Nanobody variants against a RelE/ParE family toxin

The target was a bacterial type II toxin-antitoxin system RelE/ParE family toxin: MTAKPYRIEWRPMAREDLRAILRYIGKDNPAGAKSFGKELREKTKTLARHPELGRHGRPGLPEWLRELIVHPNYIVFYRVLAQARTVEILRVKHAAQKTP

The starting nanobody, numbered sequentially along its chain, was: EVQLLESGGGEVQPGGSLRLSCAASGFTIRDYNVTWYRQAPGKQREWVSVIFSDGVTFYAESVKGRFTISRDNAKNTLYLQMSSLRAEDTAVYYCAKPKGDNTDDKGLYWGQGTLVTVKP

Structure prediction before any mutation:
Amino acid sequence: MTAKPYRIEWRPMAREDLRAILRYIGKDNPAGAKSFGKELREKTKTLARHPELGRHGRPGLPEWLRELIVHPNYIVFYRVLAQARTVEILRVKHAAQKTP
Amino acid sequence: EVQLLESGGGEVQPGGSLRLSCAASGFTIRDYNVTWYRQAPGKQREWVSVIFSDGVTFYAESVKGRFTISRDNAKNTLYLQMSSLRAEDTAVYYCAKPKGDNTDDKGLYWGQGTLVTVKP
């Protein structure tokens, strides 16, 4: 028998991040925005059964903050609340080498 | 040459407030995720807070609601505003910057640290 899957909970900031990214892509590439949205949902859905997929423990970040690459240029930040069996999606960000 | 210089530490009473500064040189602070750590005597260094280049912040649970990380990009300086200080906040506080870009795993540059002592 497989373990019961985790719930995926999107925090308000993560939902706002996704909307902004989809608007940005969709201005010039509506099909690309739709494709990105589908890919992101499918990748985050895998966290329900594999919450450990994202790397964690990068220098300067807390151990509980996990990162999942969902596209070459985008990262989903999440945490695993093991007692609640919940994966909390915190942010979705563009994965620039050097920002702003 | 990357340098980080912490200041603003000192002695305070419980419940007091203190603002730490970390003056950065050799890089533009706005471009990086920058972090506060602390190390109490005899303990391992612990993560306190991070501010990402886009302004997103995270805090350790032990300091959430009491500490505020911020930056002044014109002064190239990272800050930690501490309030409602407790004895357990006594530590040397360090700021840190990634050696590579914000997505690399190449370690950190560290400052020298500034001592905060919360008197009994």
């Amino acid at each position: 028998m497989t373990a019961k899957p985790y719930r995926i909970e999107w925090r308000p900031m993560a939902r706002e991040d996704l909307r902004a990214i989809l608007r940005y892509i969709g201005k010039d590439n509506p099909a690309g925005a739709k494709s990105f949205g589908k890919e992101l949902r499918e990748k985050t859905k895998t966290l329900a059964r594999h919450p450990e997929l994202g790397r964690h423990g990068r220098p300067g970040l807390p151990e509980w903050l996990r990162e999942l690459i969902v596209h070459p240029n985008y990262i989903v930040f999440y945490r695993v609340l093991a007692q609640a069996r919940t994966v909390e999606i915190l942010r979705v960000k563009h994965a620039a080498q050097k920002t702003p | 040459e990357v340098q980080l210089l912490e200041s603003g530490g000192g002695e305070v009473q419980p419940g007091g407030s203190l603002r730490l500064s970390c003056a950065a040189s050799g890089f533009t602070i706005r471009d990086y995720n920058v972090t506060w750590y602390r190390q109490a005597p005899g303990k391992q260094r612990e993560w306190v807070s991070v501010i990402f280049s886009d302004g997103v912040t995270f805090y350790a649970e032990s300091v959430k609601g009491r500490f505020t990380i911020s930056r002044d990009n014109a002064k190239n300086t990272l800050y930690l505003q501490m309030s409602s200080l407790r004895a357990e906040d006594t530590a040397v506080y360090y700021c840190a910057k990634p050696k590579g870009d914000n997505t690399d795993d190449k370690g950190l540059y560290w400052g020298q640290g500034t001592l905060v002592t919360v008197k009994p």

All structures, and all verdicts on whether an edit strengthened, weakened or preserved binding, were computed rather than measured.

Round 1 made F52->L in CDR2 and T103->W in CDR3. F52 had rested against target L61, F77 and K93, and the T103 backbone had hydrogen-bonded to target R55. The variant gained predicted affinity and was carried forward. L52 kept only F77, while W103 spread over target R55 through R58 and E67. The broad indole plausibly suited this arginine-rich loop, though neither edit was tested alone.

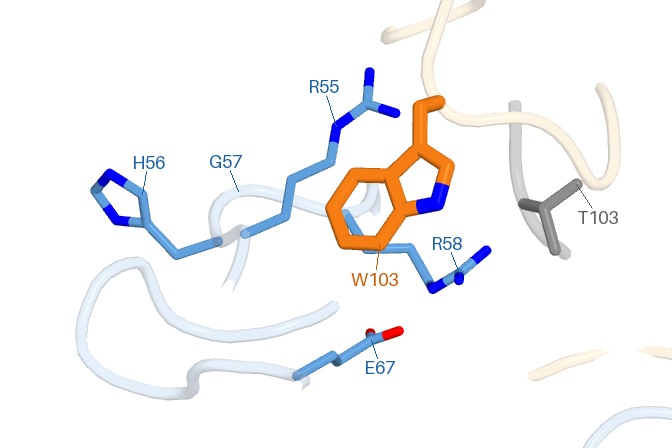
T103->W with target R55 through R58 and E67, showing the old side chain in gray, the new in orange and the target in blue. Each close-up shows one of several predicted models, with close polar atoms joined by dashes; some don't hold up in repeat predictions, and the text doesn't count them.

Round 2 made D101->N in CDR3, where the aspartate had grazed target R58. In a word, the prediction was better, and the edit was kept. The N101 backbone hydrogen-bonded to R58, binder N33 and L52 met target L61, and binder P98 met target P59. Removing a charge may have helped the acidic CDR3 settle.

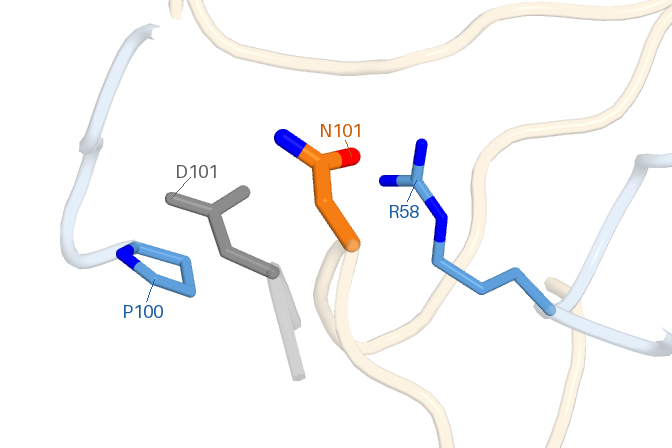
D101->N with target R58 and P100.

Round 3 combined Y32->F, T35->K and G100->F. Y32 had touched target P100, G100 had skimmed target P59, and T35 in CDR1 had hydrogen-bonded to the backbone of target G60. The set seemed to hurt predicted binding badly. No reliable pose emerged. A long lysine may not fit against G60, but any of the edits could have contributed.

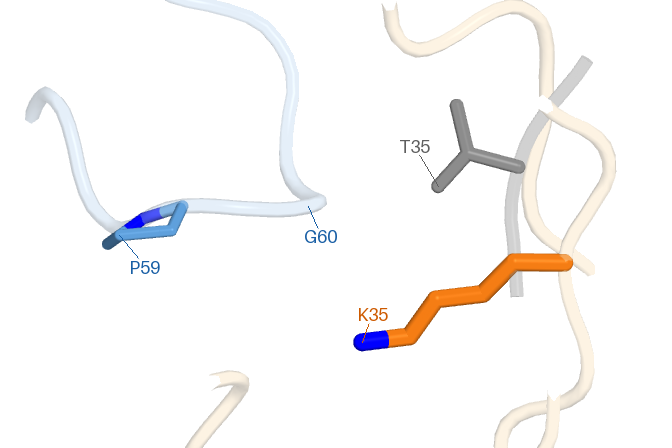
T35->K with target P59 and G60.

Round 4 paired N33->D in CDR1 with L52->I. Both old residues had touched target L61, and L52 also target F77. The modelled complex appeared far less stable than the best design so far. D33 formed a salt bridge with target R58, but binder N101 lost its bond to that arginine, I52 lost F77, and binder E61 lost its salt bridge to target R79. One new charge pair apparently could not repay these losses.

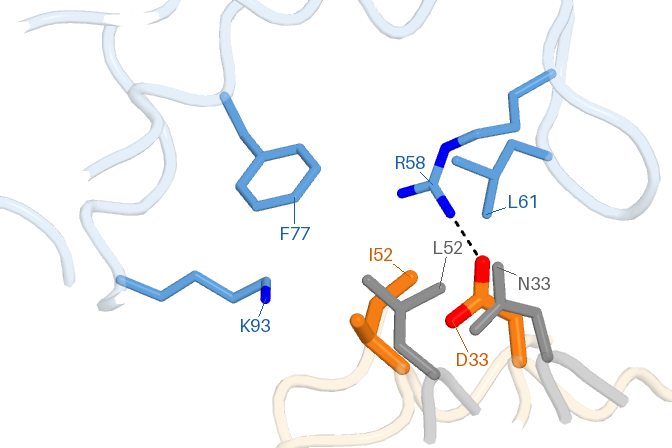
L52->I and N33->D with target R58, L61, F77 and K93.

Round 5 tried S53->W, N102->Q and W103->Q. S53 and N102 had made only glancing contacts, whereas W103 had covered the target's R55 loop and hydrogen-bonded to its H56 backbone. The calculation suggested much poorer binding. The pose shifted, W53 reached target A96 and Q97, and Q103 merely brushed R55. Losing the indole's surface was a likely cost.

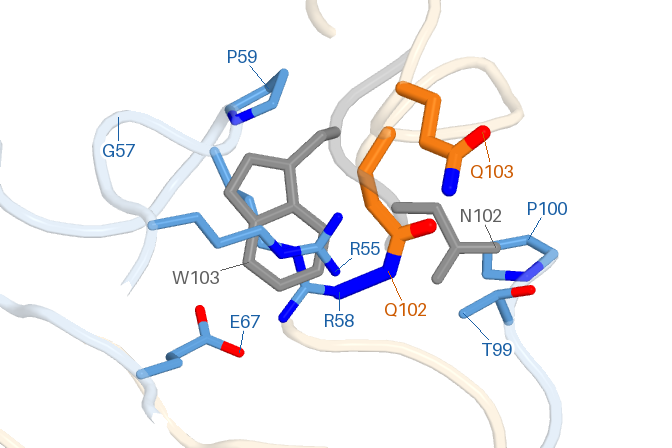
W103->Q and N102->Q with target residues including R55, R58 and E67.

Round 6 made N33->Y, K99->V and N102->M. N33 had touched target L61, K99 had no regular partner, and N102 had grazed target R58 and P59. For this binder, the set was predicted to hinder binding. Y33 and M102 made extensive contacts, reaching the target's C-terminal tail, but the pose moved, parting binder W47 from target W64 and binder L52 from target L61 and F77. Those hydrophobic contacts were perhaps worth more.

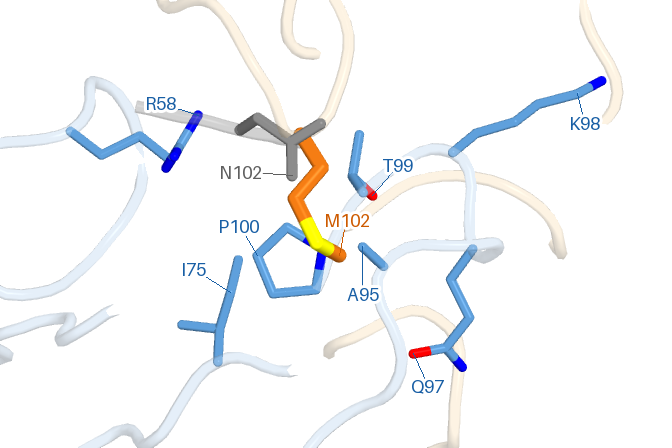
N102->M with target R58, I75, A95 and Q97 through P100.

Round 7 combined D54->W, Y59->F and W103->H. In CDR2, D54 had skimmed target K93, H94 and A96, and Y59 target W64, while W103 had lain along the target's R55 loop. The variant lost much of its predicted affinity. W54 gained target F77 and K93, but F59 had no lasting contact and H103 hardly reached the loop. The smaller ring probably could not replace tryptophan.

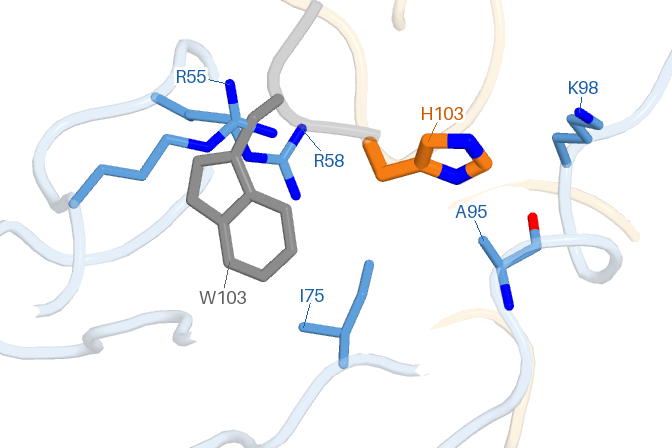
W103->H with target R55, R58, I75, A95 and K98.

Round 8 made N33->E and W103->N, replacing partners of target L61 and the R55 loop, respectively. In short, the prediction was far worse. E33 formed a salt bridge with target R58, and N103 kept only faint contacts. As with D33, the bonds from binder N101 and E61 disappeared, so the acid may have compounded the loss of tryptophan.

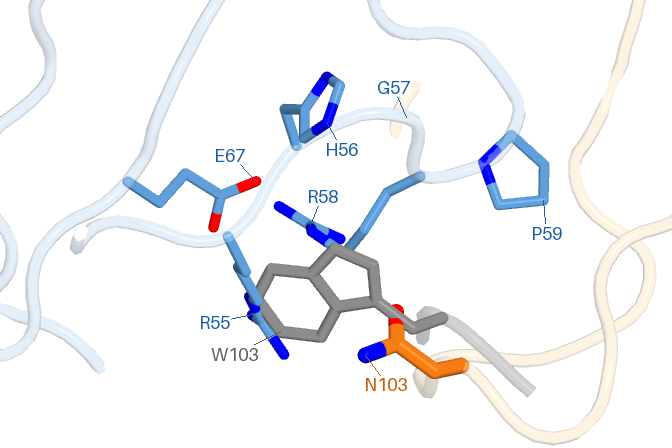
W103->N with target R55 through P59 and E67.

Round 9 tried T35->N, P98->A and G107->I. T35 had bonded to target G60, while P98 had pressed on target P59 and G107 had grazed it. These edits seemed to hurt computed binding severely. Without a trustworthy pose, contacts could not explain why, although all three positions had faced the same short target segment.

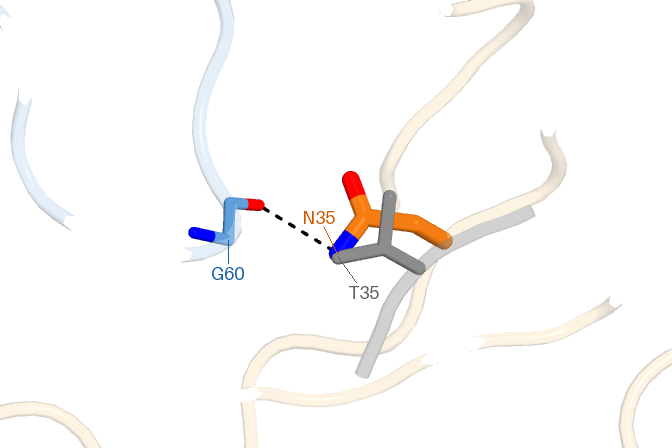
T35->N with target G60.

Round 10 made F58->M in CDR2, where the ring had sat against target L65, F77, L90 and R91. Carrying it, the modelled complex appeared less stable than the best design so far. M58 kept all but L90, and binder N33 and L52 left target L61. New polar bonds to target R91 and K93 did not compensate, suggesting that this patch preferred a rigid ring to a flexible chain.

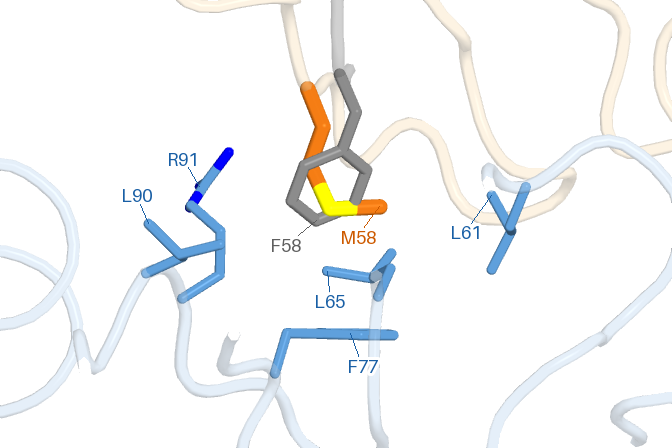
F58->M with target L61, L65, F77, L90 and R91.

Round 11 made D31->T in CDR1, where the aspartate had scarcely reached target K98. The calculation suggested essentially unchanged binding, and the edit was not kept. T31 touched target P100 while binder P98 lost target P59, possibly an even trade.

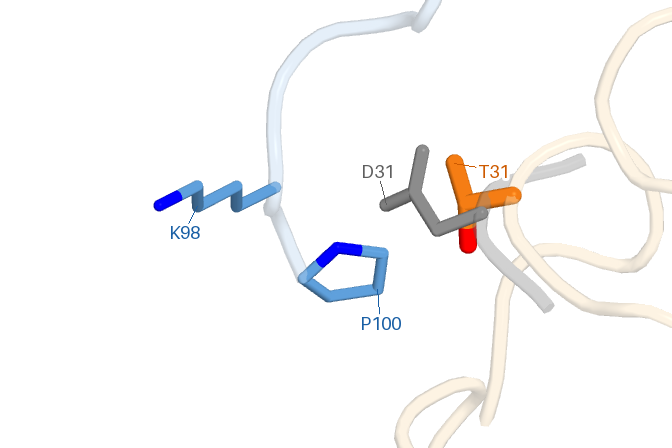
D31->T with target K98 and P100.

Round 12 combined N33->I, T35->S and W103->Q, at positions that had engaged target L61, G60 and the R55 loop, respectively. For this binder, the set was expected to hinder binding greatly. I33 kept L61, but S35 lost the hydrogen bond to G60, and Q103 found no stable partner. Weakening two anchors together was the likely cause.

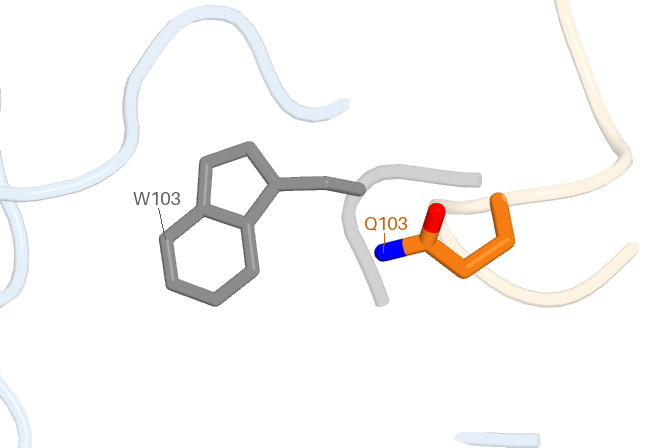
W103->Q, with no target residue near enough to draw.

Round 13 made N33->L, D54->I and N101->T. N33 had touched target L61, D54 had lain loosely near target K93, and the N101 backbone had bonded to target R58. The variant gained predicted affinity and became the best design so far. L33 contacted target G60 and L61, I54 lay against target F77, K93 and Q97, and binder V56 also reached F77, while T101 disengaged. The added nonpolar packing probably outweighed the lost hydrogen bonding.

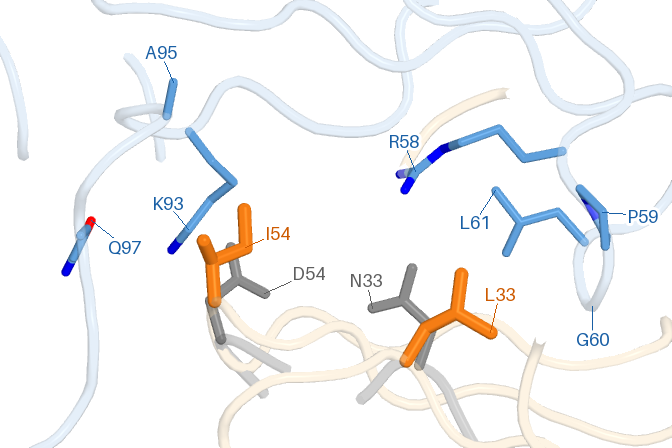
D54->I and N33->L with target residues including G60, L61, K93 and Q97.

Round 14 tried P98->L, D104->I and G107->Y in CDR3. P98 had rested on target P59, which the other two had brushed. Summed up, the prediction was far worse. L98 still met P59, I104 and Y107 found no steady partners, and binder W103 lost target H56. These modest changes explained little, but replacing proline and glycine may have disturbed the shape of CDR3.

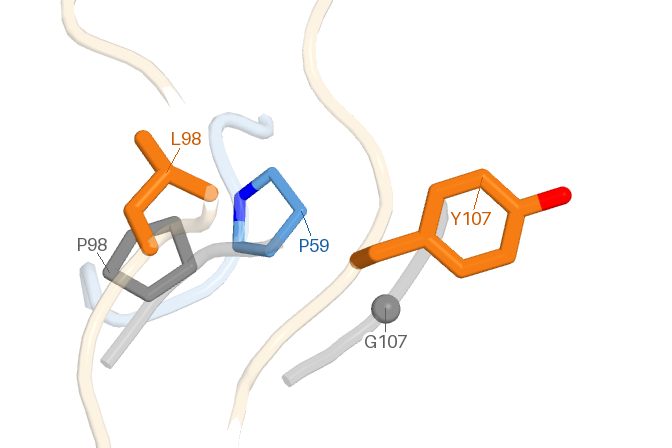
P98->L and G107->Y with target P59.

Round 15 made T101->N, restoring asparagine where threonine had no lasting contact. The edit seemed neutral for predicted binding, so T101 stayed. N101 only grazed target R58. This implied that the gain in round 13 came from N33->L, D54->I or both.

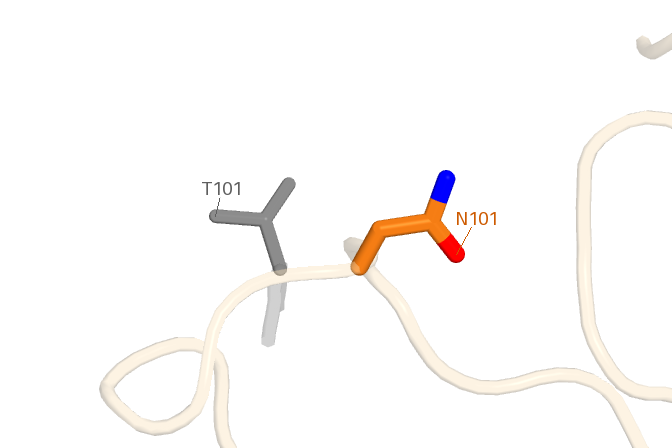
T101->N, with no target residue near enough to draw.

Round 16 combined R30->V, W103->D and D105->M. R30 had skimmed target K98 and T99, W103 had covered target R55, H56, R58 and E67, and D105 had touched target P59. The modelled complex appeared less stable than the best design so far. V30 and M105 made only light contact, and D103 held nothing. An opposite charge apparently did not suffice to engage the target's arginines.

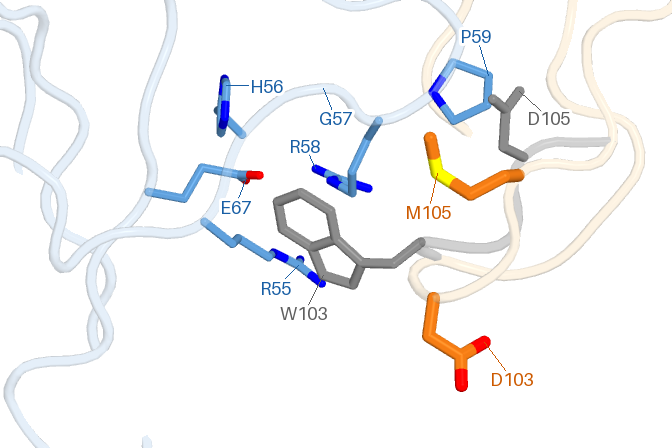
W103->D and D105->M with target R55 through P59 and E67.

Round 17 made D31->W, V50->W and Y59->L. V50 in CDR2 had sat against target L61, while D31 and Y59 had brushed target K98 and W64, respectively. The calculation suggested much poorer binding. It gave no dependable pose, so crowding of L61 by the bulky W50 remained only a guess.

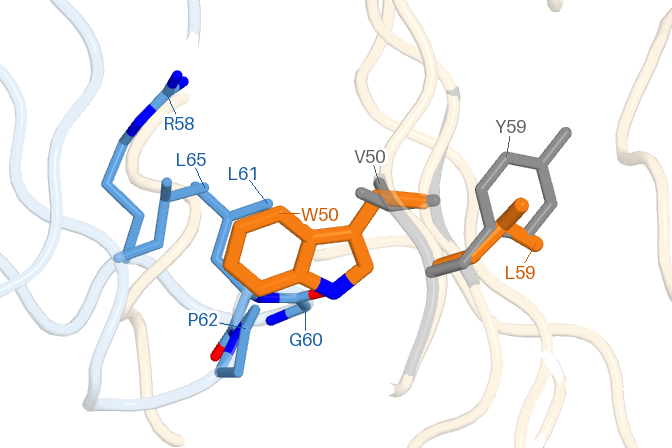
V50->W and Y59->L with target R58, G60, L61, P62 and L65.

The best design overall came from round 13 and was predicted to bind far better than the start. It carried N33->L, F52->L, D54->I, D101->T and T103->W: EVQLLESGGGEVQPGGSLRLSCAASGFTIRDYLVTWYRQAPGKQREWVSVILSIGVTFYAESVKGRFTISRDNAKNTLYLQMSSLRAEDTAVYYCAKPKGTNWDDKGLYWGQGTLVTVKP

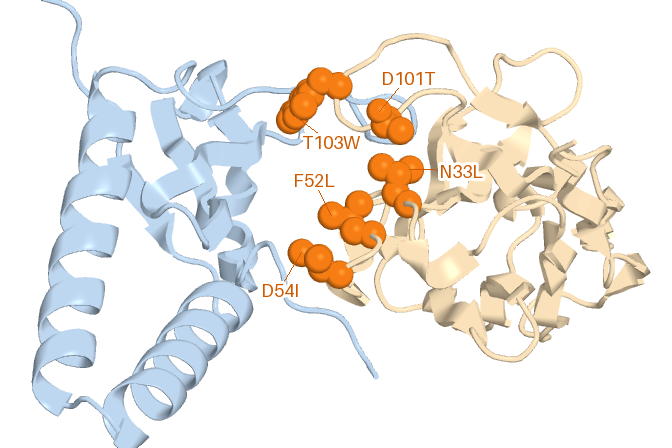
The final complex, with the target in pale blue, the binder in pale orange and side chains that differ from the start as orange spheres.

The predictions favored a binder that held three target surfaces. The loop from P59 to W64 took nonpolar packing from binder L33, W47, V50, P98 and L108, with binder T35 and W47 hydrogen-bonding to the target G60 backbone. The strand surface around F77, L90, R91 and K93 suited aliphatic side chains at binder positions 52, 54 and 56 and an aromatic ring at 58. The R55 loop and E67 favored tryptophan at binder position 103, and every variant that replaced it fared worse.

The predictions disfavored methionine at binder position 58 and, on the weaker evidence of combined edits, acids at 33, bulk at 50, and replacement of T35, P98 or G107. Although the site was rich in arginine and lysine, close nonpolar packing appeared to serve it better than added salt bridges.